# Mutations in a minibinder against a DUF3892 protein

The target is a DUF3892 domain-containing protein from Bacillota.

Target sequence: MKAIKIKMKRNCGDSRNVQDIDSIYIDAANTYWKKSEVYDYLQKFPKTITVNIAPYPYLIPAMSIQGEKYVRSAANGTSKDNLLMLPRE

Starting binder sequence: NNKEIKEMTKKEKKKLFKEYAKEAGKEILKANPELDPNDPRIQAIVAEVSEKVVDRMLRIVEKFPDMPKSEVAFAIHFLLFPGIMRAV

Predicted structure:
């Protein structure tokens, strides 16, 4: 499955922080999923979702210091994370 | 079994998608050992969520008729997991 779009948290439309993502559009599921739902899935079924931007890194689950579930790309996690480069709704 | 999804009748698709949901349910319960697969409450939850996921997948393939079987199987697995986890 591929992540093809993201929706940012309210007032975070221009953010470069992957933790400010609210929801991720998964192509085969044909809808947006909350990042916590994607986190829970990837904890059980790792390496099953890629970011649809070359080099197509796997999504991995991550936890903020506040205990918030989120996801980032395996090769990056900075402001240049491929997940942040997806089209934004 | 060389038919593509778009070449199948609705009845054939429903049968195939039920088979995919059954396999996905087994994998999900195996990955969540706290859930007893022999518990009738767990079995009922998996059956009810599976029926809803199959119906949803039938709608999705109407919009995406070229979706390969492997992607349908994977999408059913992805849709079934959160449905089961919310219900338990």
């Amino acid at each position: 499955m591929k992540a093809i779009k993201i929706k940012m948290k309210r007032n975070c439309g221009d953010s470069r922080n992957v933790q400010d993502i609210d929801s991720i559009y998964i192509d085969a599921a044909n809808t947006y999923w909350k990042k916590s739902e994607v986190y829970d899935y990837l904890q059980k079924f790792p390496k099953t979702i890629t970011v649809n931007i070359a080099p197509y890194p796997y999504l991995i689950p991550a936890m903020s210091i506040q205990g918030e579930k989120y996801v980032r790309s395996a090769a990056n996690g900075t402001s240049k994370d491929n997940l942040l480069m997806l089209p934004r709704e | 079994n060389n038919k593509e999804i778009k070449e199948m009748t609705k009845k054939e698709k429903k049968k195939l998608f039920k088979e995919y949901a059954k396999e996905a349910g087994k994998e999900i319960l195996k990955a969540n050992p706290e859930l007893d697969p022999n518990d009738p409450r767990i079995q009922a939850i998996v059956a009810e969520v599976s029926e809803k996921v199959v119906d949803r997948m039938l709608r999705i393939v109407e919009k995406f008729p070229d979706m390969p079987k492997s992607e349908v199987a994977f999408a059913i697995h992805f849709l079934l997991f959160p449905g089961i986890m919310r219900a338990v």

All structures and rankings here are computed predictions of binding, not measurements.

## Isoleucine 28 to valine

Changing binder isoleucine 28 to valine lowers the ranking. Ile28, in helix 1, rests against target Phe45, which the shorter valine may struggle to reach. The variant has no reliable binding pose to confirm this.

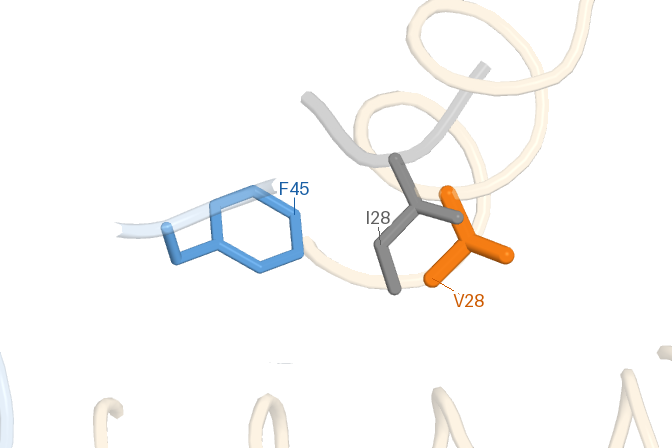
Isoleucine 28 (old side chain, gray) to valine (new, orange), beside target Phe45 (blue). Only one of the repeated predictions is pictured each time, with dashes for its possible hydrogen bonds; the discussion ignores those that don't recur across predictions.

## Arginine 56 to valine, proline 82 to leucine

This design ranks below the parent sequence. In the parent, Arg56 of helix 2 grazes target Ala29 and Thr31, while Pro82 of helix 3 lies against target Trp33. The new contacts are uncertain, and neither mutation can be blamed alone.

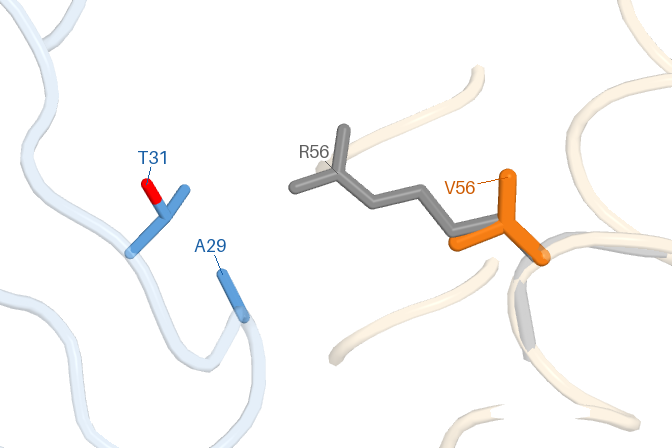
Arginine 56 to valine, overlaid on the parent pose near target Ala29 and Thr31.

## Histidine 77 to methionine

Methionine here ranks lower. Binder His77, in helix 3, hydrogen-bonds to target Tyr41 and contacts both it and Phe45. Losing that bond and the flat ring is a plausible cause, though the variant's placement is unresolved.

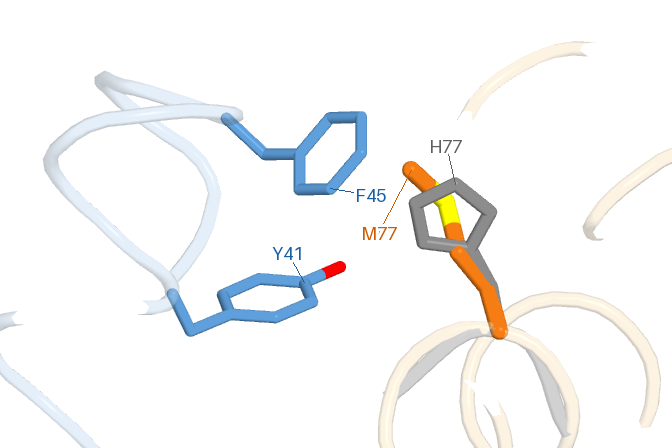
Histidine 77 to methionine, overlaid on the parent pose near target Tyr41 and Phe45.

## Alanine 75 to leucine, histidine 77 to valine

Together these helix 3 mutations lower the ranking and leave the pose in doubt. Leucine may crowd target Ala28, where the binder's small Ala75 fits, and valine cannot replace histidine's hydrogen bond to target Tyr41.

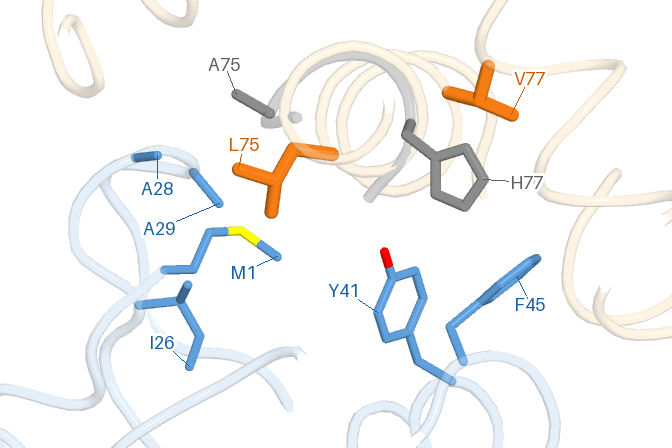
Alanine 75 to leucine and histidine 77 to valine, overlaid on the parent pose near target Ala28, Tyr41 and Phe45.

## Asparagine 32 to arginine, histidine 77 to tyrosine

The parent sequence outranks this design, which has no dependable pose. The binder's loop residue Asn32 skims target Lys44, so arginine there could meet a like charge. Tyrosine keeps a ring at position 77 but may be too long to bond with target Tyr41.

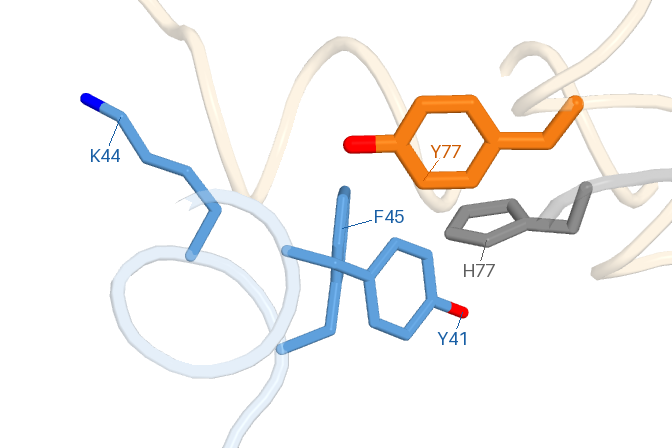
Histidine 77 to tyrosine, overlaid on the parent pose near target Tyr41, Lys44 and Phe45.

## Alanine 31 to glutamine, isoleucine 60 to glutamine

With both glutamines, the design ranks lower. Binder Ala31, in helix 1, touches target Phe45 and makes a backbone hydrogen bond with target Lys44; binder Ile60, in helix 2, meets target Asn30. Flexible polar side chains may fit these sites poorly, but their contacts cannot be assigned.

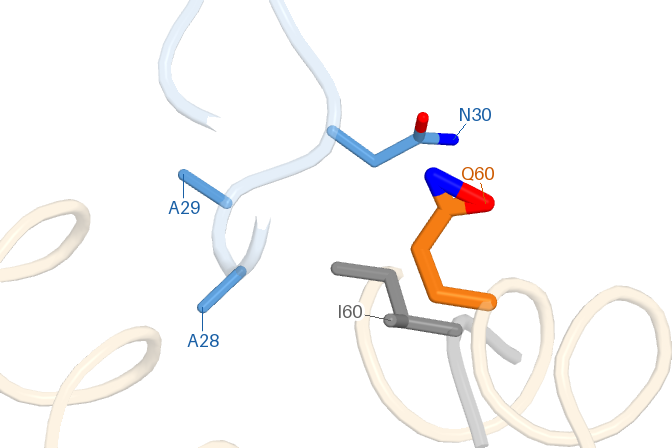
Isoleucine 60 to glutamine, beside target Ala28, Ala29 and Asn30.

## Phenylalanine 81 to tyrosine

Adding this hydroxyl lowers the ranking. Binder Phe81, in helix 3, nestles among target Asp40, Tyr41, Lys44 and Phe45. The site may lack room or a partner for the hydroxyl, although the predicted pose is too uncertain to tell.

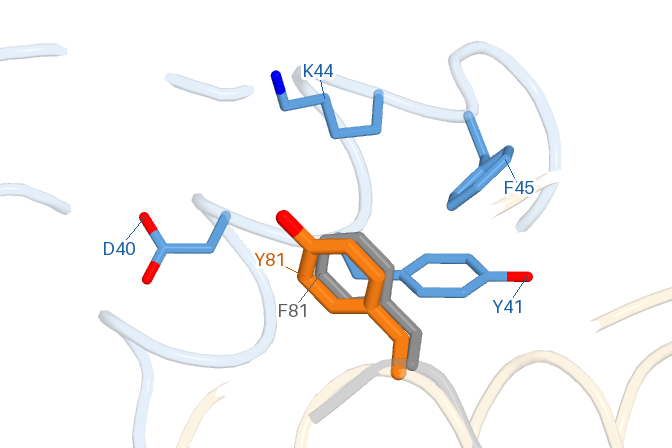
Phenylalanine 81 to tyrosine, among target Asp40, Tyr41, Lys44 and Phe45.

## Arginine 56 to glutamate

The charge reversal ranks lower, with no trustworthy pose. Binder Arg56 makes only glancing contact with target Ala29 and Thr31, which does not explain the result.

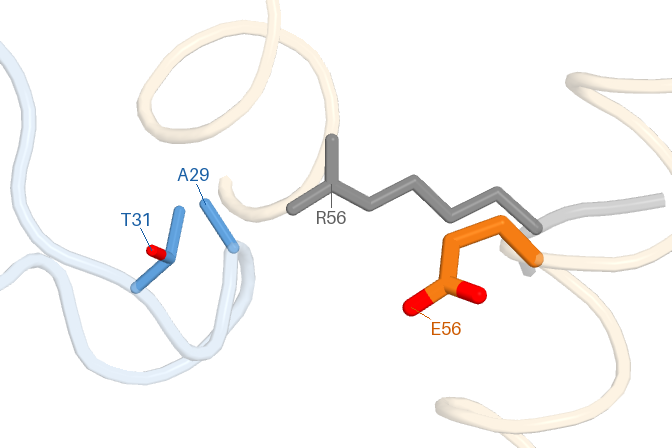
Arginine 56 to glutamate, overlaid on the parent pose near target Ala29 and Thr31.

## Glutamate 27 to aspartate, arginine 56 to glutamine

This pair ranks lower, so the starting design remains the parent sequence. Both binder positions are peripheral: Glu27, in helix 1, brushes target Phe45, as Arg56 does target Ala29 and Thr31. The variant cannot be placed reliably, and the cause is unclear.

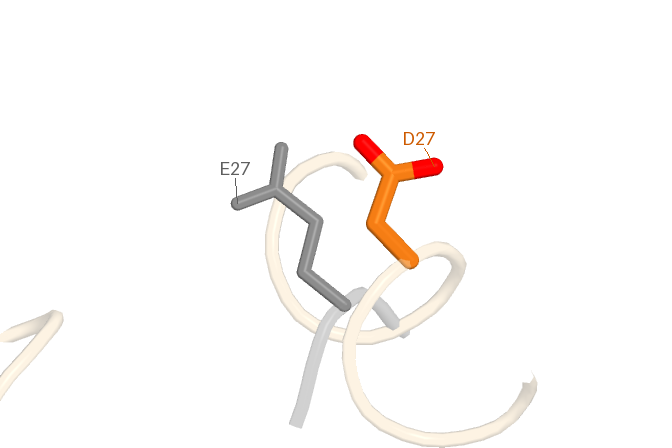
Glutamate 27 to aspartate, overlaid on the parent pose, with no target residue near enough to draw.

## Proline 82 to isoleucine

This design ranks far higher and becomes the parent sequence. Binder Ile82 keeps proline's contact with target Trp33 and also reaches target Glu37. Elsewhere, binder Arg56 settles against Trp33, while binder Phe74 leaves target Thr48.

Isoleucine supplies a branched nonpolar surface and the backbone amide hydrogen that proline lacks, which may help helix 3 sit against the indole ring. Removing proline is no guarantee, however: leucine here ranks lower when paired with valine 56.

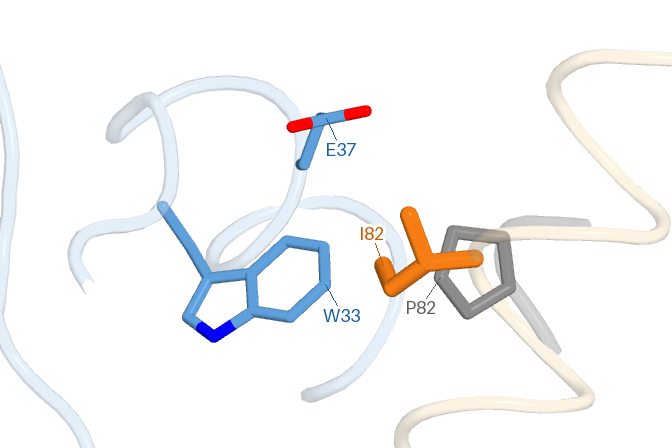
Proline 82 to isoleucine, beside target Trp33 and Glu37.

## Glutamate 27 to aspartate, leucine 79 to methionine

The ranking rises, and both mutations join the parent sequence. Binder Asp27 rests on target Phe45, which glutamate only brushes. In helix 3, Met79 spans target Ala29 and Trp33, whereas the preceding parent's leucine meets only Trp33. Binder Ala31 loses its packing against target Lys44 but keeps the backbone hydrogen bond. Flexible methionine may follow the nonpolar surface better, although either mutation could account for the gain.

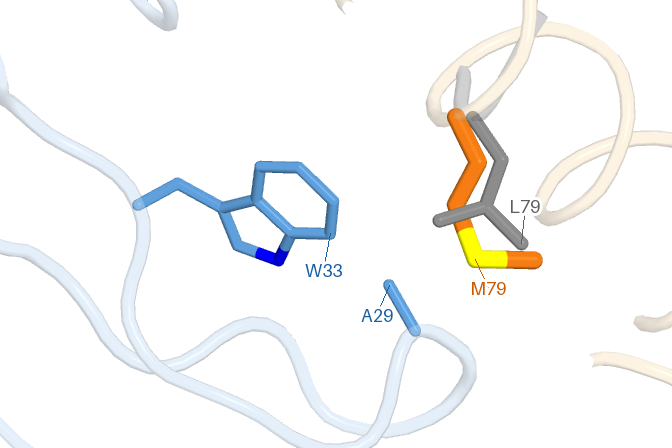
Leucine 79 to methionine, beside target Ala29 and Trp33.

## Phenylalanine 81 to valine

Valine at this position ranks far lower. It retains target Tyr41 and Phase-adjacent contact with Phe45 but no longer reaches Asp40 or Lys44, and binder Ile28 also parts from Phe45. Taken with the tyrosine result, this suggests a site suited to a large ring without a polar tip.

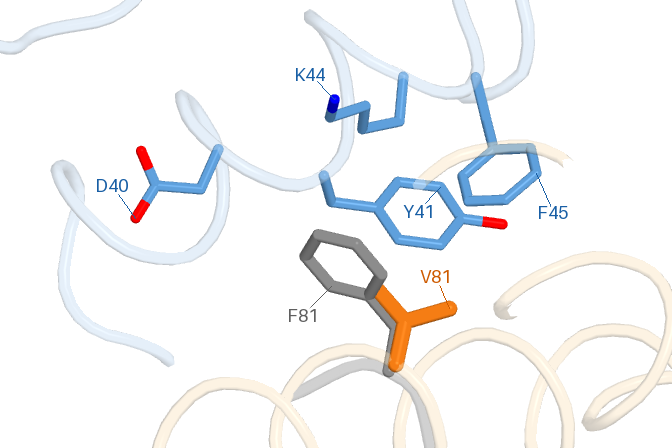
Phenylalanine 81 to valine, among target Asp40, Tyr41, Lys44 and Phe45.

## Asparagine 32 to leucine

The ranking is essentially unchanged, and the parent sequence keeps asparagine. Binder Asn32 now lies against target Lys44, whereas leucine hardly reaches it, so this loop contact appears to contribute little.

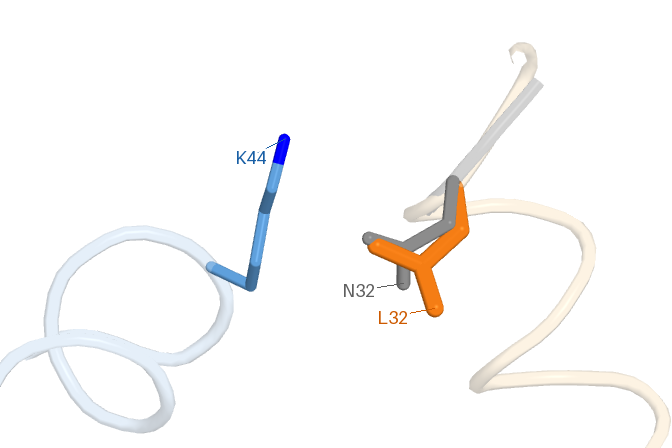
Asparagine 32 to leucine, beside target Lys44.

## Phenylalanine 78 to methionine

This mutation sends the ranking far lower. Binder Phe78, in helix 3, fills a hydrophobic site formed by target Met1, Ile26, Ala29, Trp33, Tyr41 and Ile49; methionine keeps only Ile26, Trp33 and Tyr41. Binder Arg56 also loses target Trp33, and binder Met79 loses target Ala29. A slender chain probably cannot fill the space taken by a broad ring.

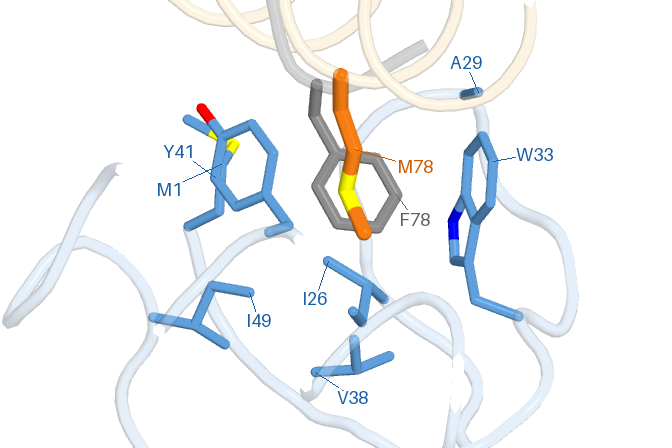
Phenylalanine 78 to methionine, among target Met1, Ile26, Ala29, Trp33, Val38, Tyr41 and Ile49.

## Phenylalanine 74 to leucine, phenylalanine 78 to arginine

The design ranks far below the parent sequence and has no credible pose. Leucine removes a helix 3 ring that touches target Met1, while arginine would bring a charge into the hydrophobic site around binder Phe78. Burying that charge is probably costly, though its effect is not isolated.

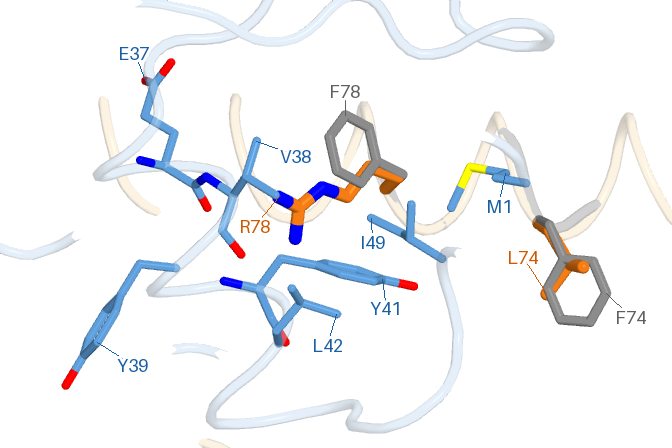
Phenylalanine 74 to leucine and phenylalanine 78 to arginine, overlaid on the parent pose near target Met1, Glu37, Tyr41 and Ile49.

## Isoleucine 82 to proline

Restoring proline ranks far lower. It still touches target Trp33 and Glu37, so its own contacts do not explain the drop. However, binder Arg56 leaves target Trp33, binder Met67 leaves target Ala28, and binder Glu71 moves away from the like-charged target Asp27. Proline may alter how the helix sits, at a cost exceeding any relief from repulsion.

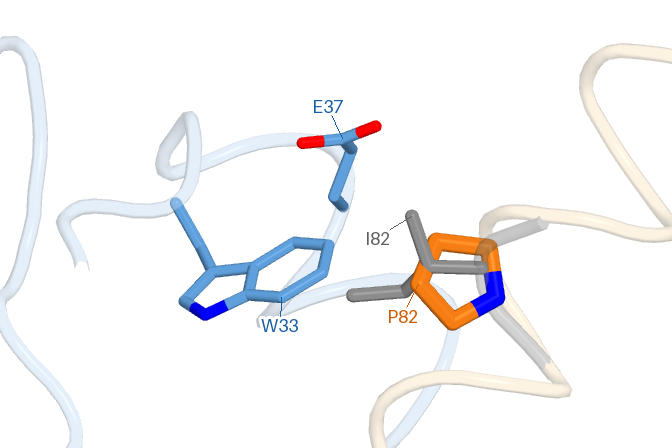
Isoleucine 82 to proline, beside target Trp33 and Glu37.

## Histidine 77 to proline, phenylalanine 78 to leucine

These mutations together rank far lower. Binder Pro77 loses target Phe45 and the hydrogen bond to target Tyr41, which it only grazes, while binder Leu78 falls short of target Ala29 and Ile49. Binder Arg56 and Met67 also separate from target Trp33 and Ala28, respectively. A distorted helix and an underfilled site could both contribute.

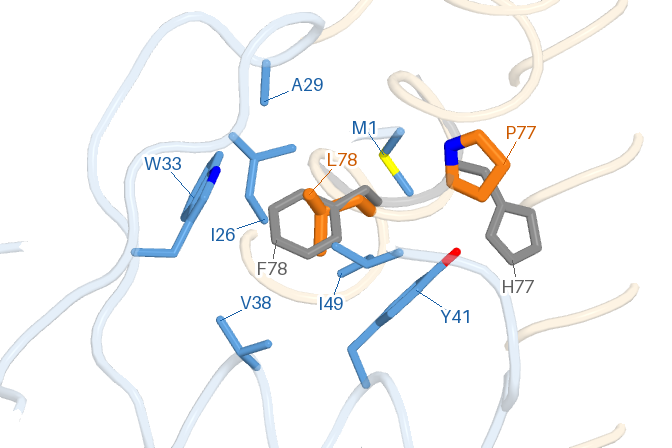
Histidine 77 to proline and phenylalanine 78 to leucine, near target Ala29, Trp33, Tyr41 and Ile49.

## The highest-ranking design

The best design carries glutamate 27 to aspartate, leucine 79 to methionine and proline 82 to isoleucine. It ranks far above the start, and its interface is predicted with confidence.

Final sequence: NNKEIKEMTKKEKKKLFKEYAKEAGKDILKANPELDPNDPRIQAIVAEVSEKVVDRMLRIVEKFPDMPKSEVAFAIHFMLFIGIMRAV

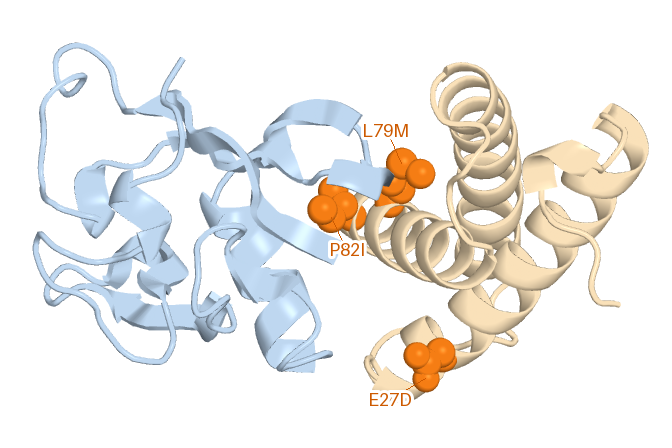
The final complex, with the target pale blue, the binder pale orange and the side chains that differ from the start as orange spheres.

## What the predictions favor

Binder helix 3 carries the modelled interface. The predictions favor phenylalanine at 78 for the hydrophobic site around target Trp33 and Tyr41, phenylalanine at 81 against the target helix bearing Lys44 and Phe45, and histidine at 77 to hydrogen-bond with Tyr41. Isoleucine at 82, against Trp33, gives the clearest gain. Binder Arg86 forms a salt bridge with target Glu37, though its importance is untested.

Around this core, the binder fares better with Ile28 than valine, and with Arg56 than glutamate. Its Met79 and Asp27 are supported only as a pair, and position 32 tolerates leucine. The predictions argue against proline at 82, replacing the rings at 77 or 78, and either shrinking Phe81 or giving it a hydroxyl.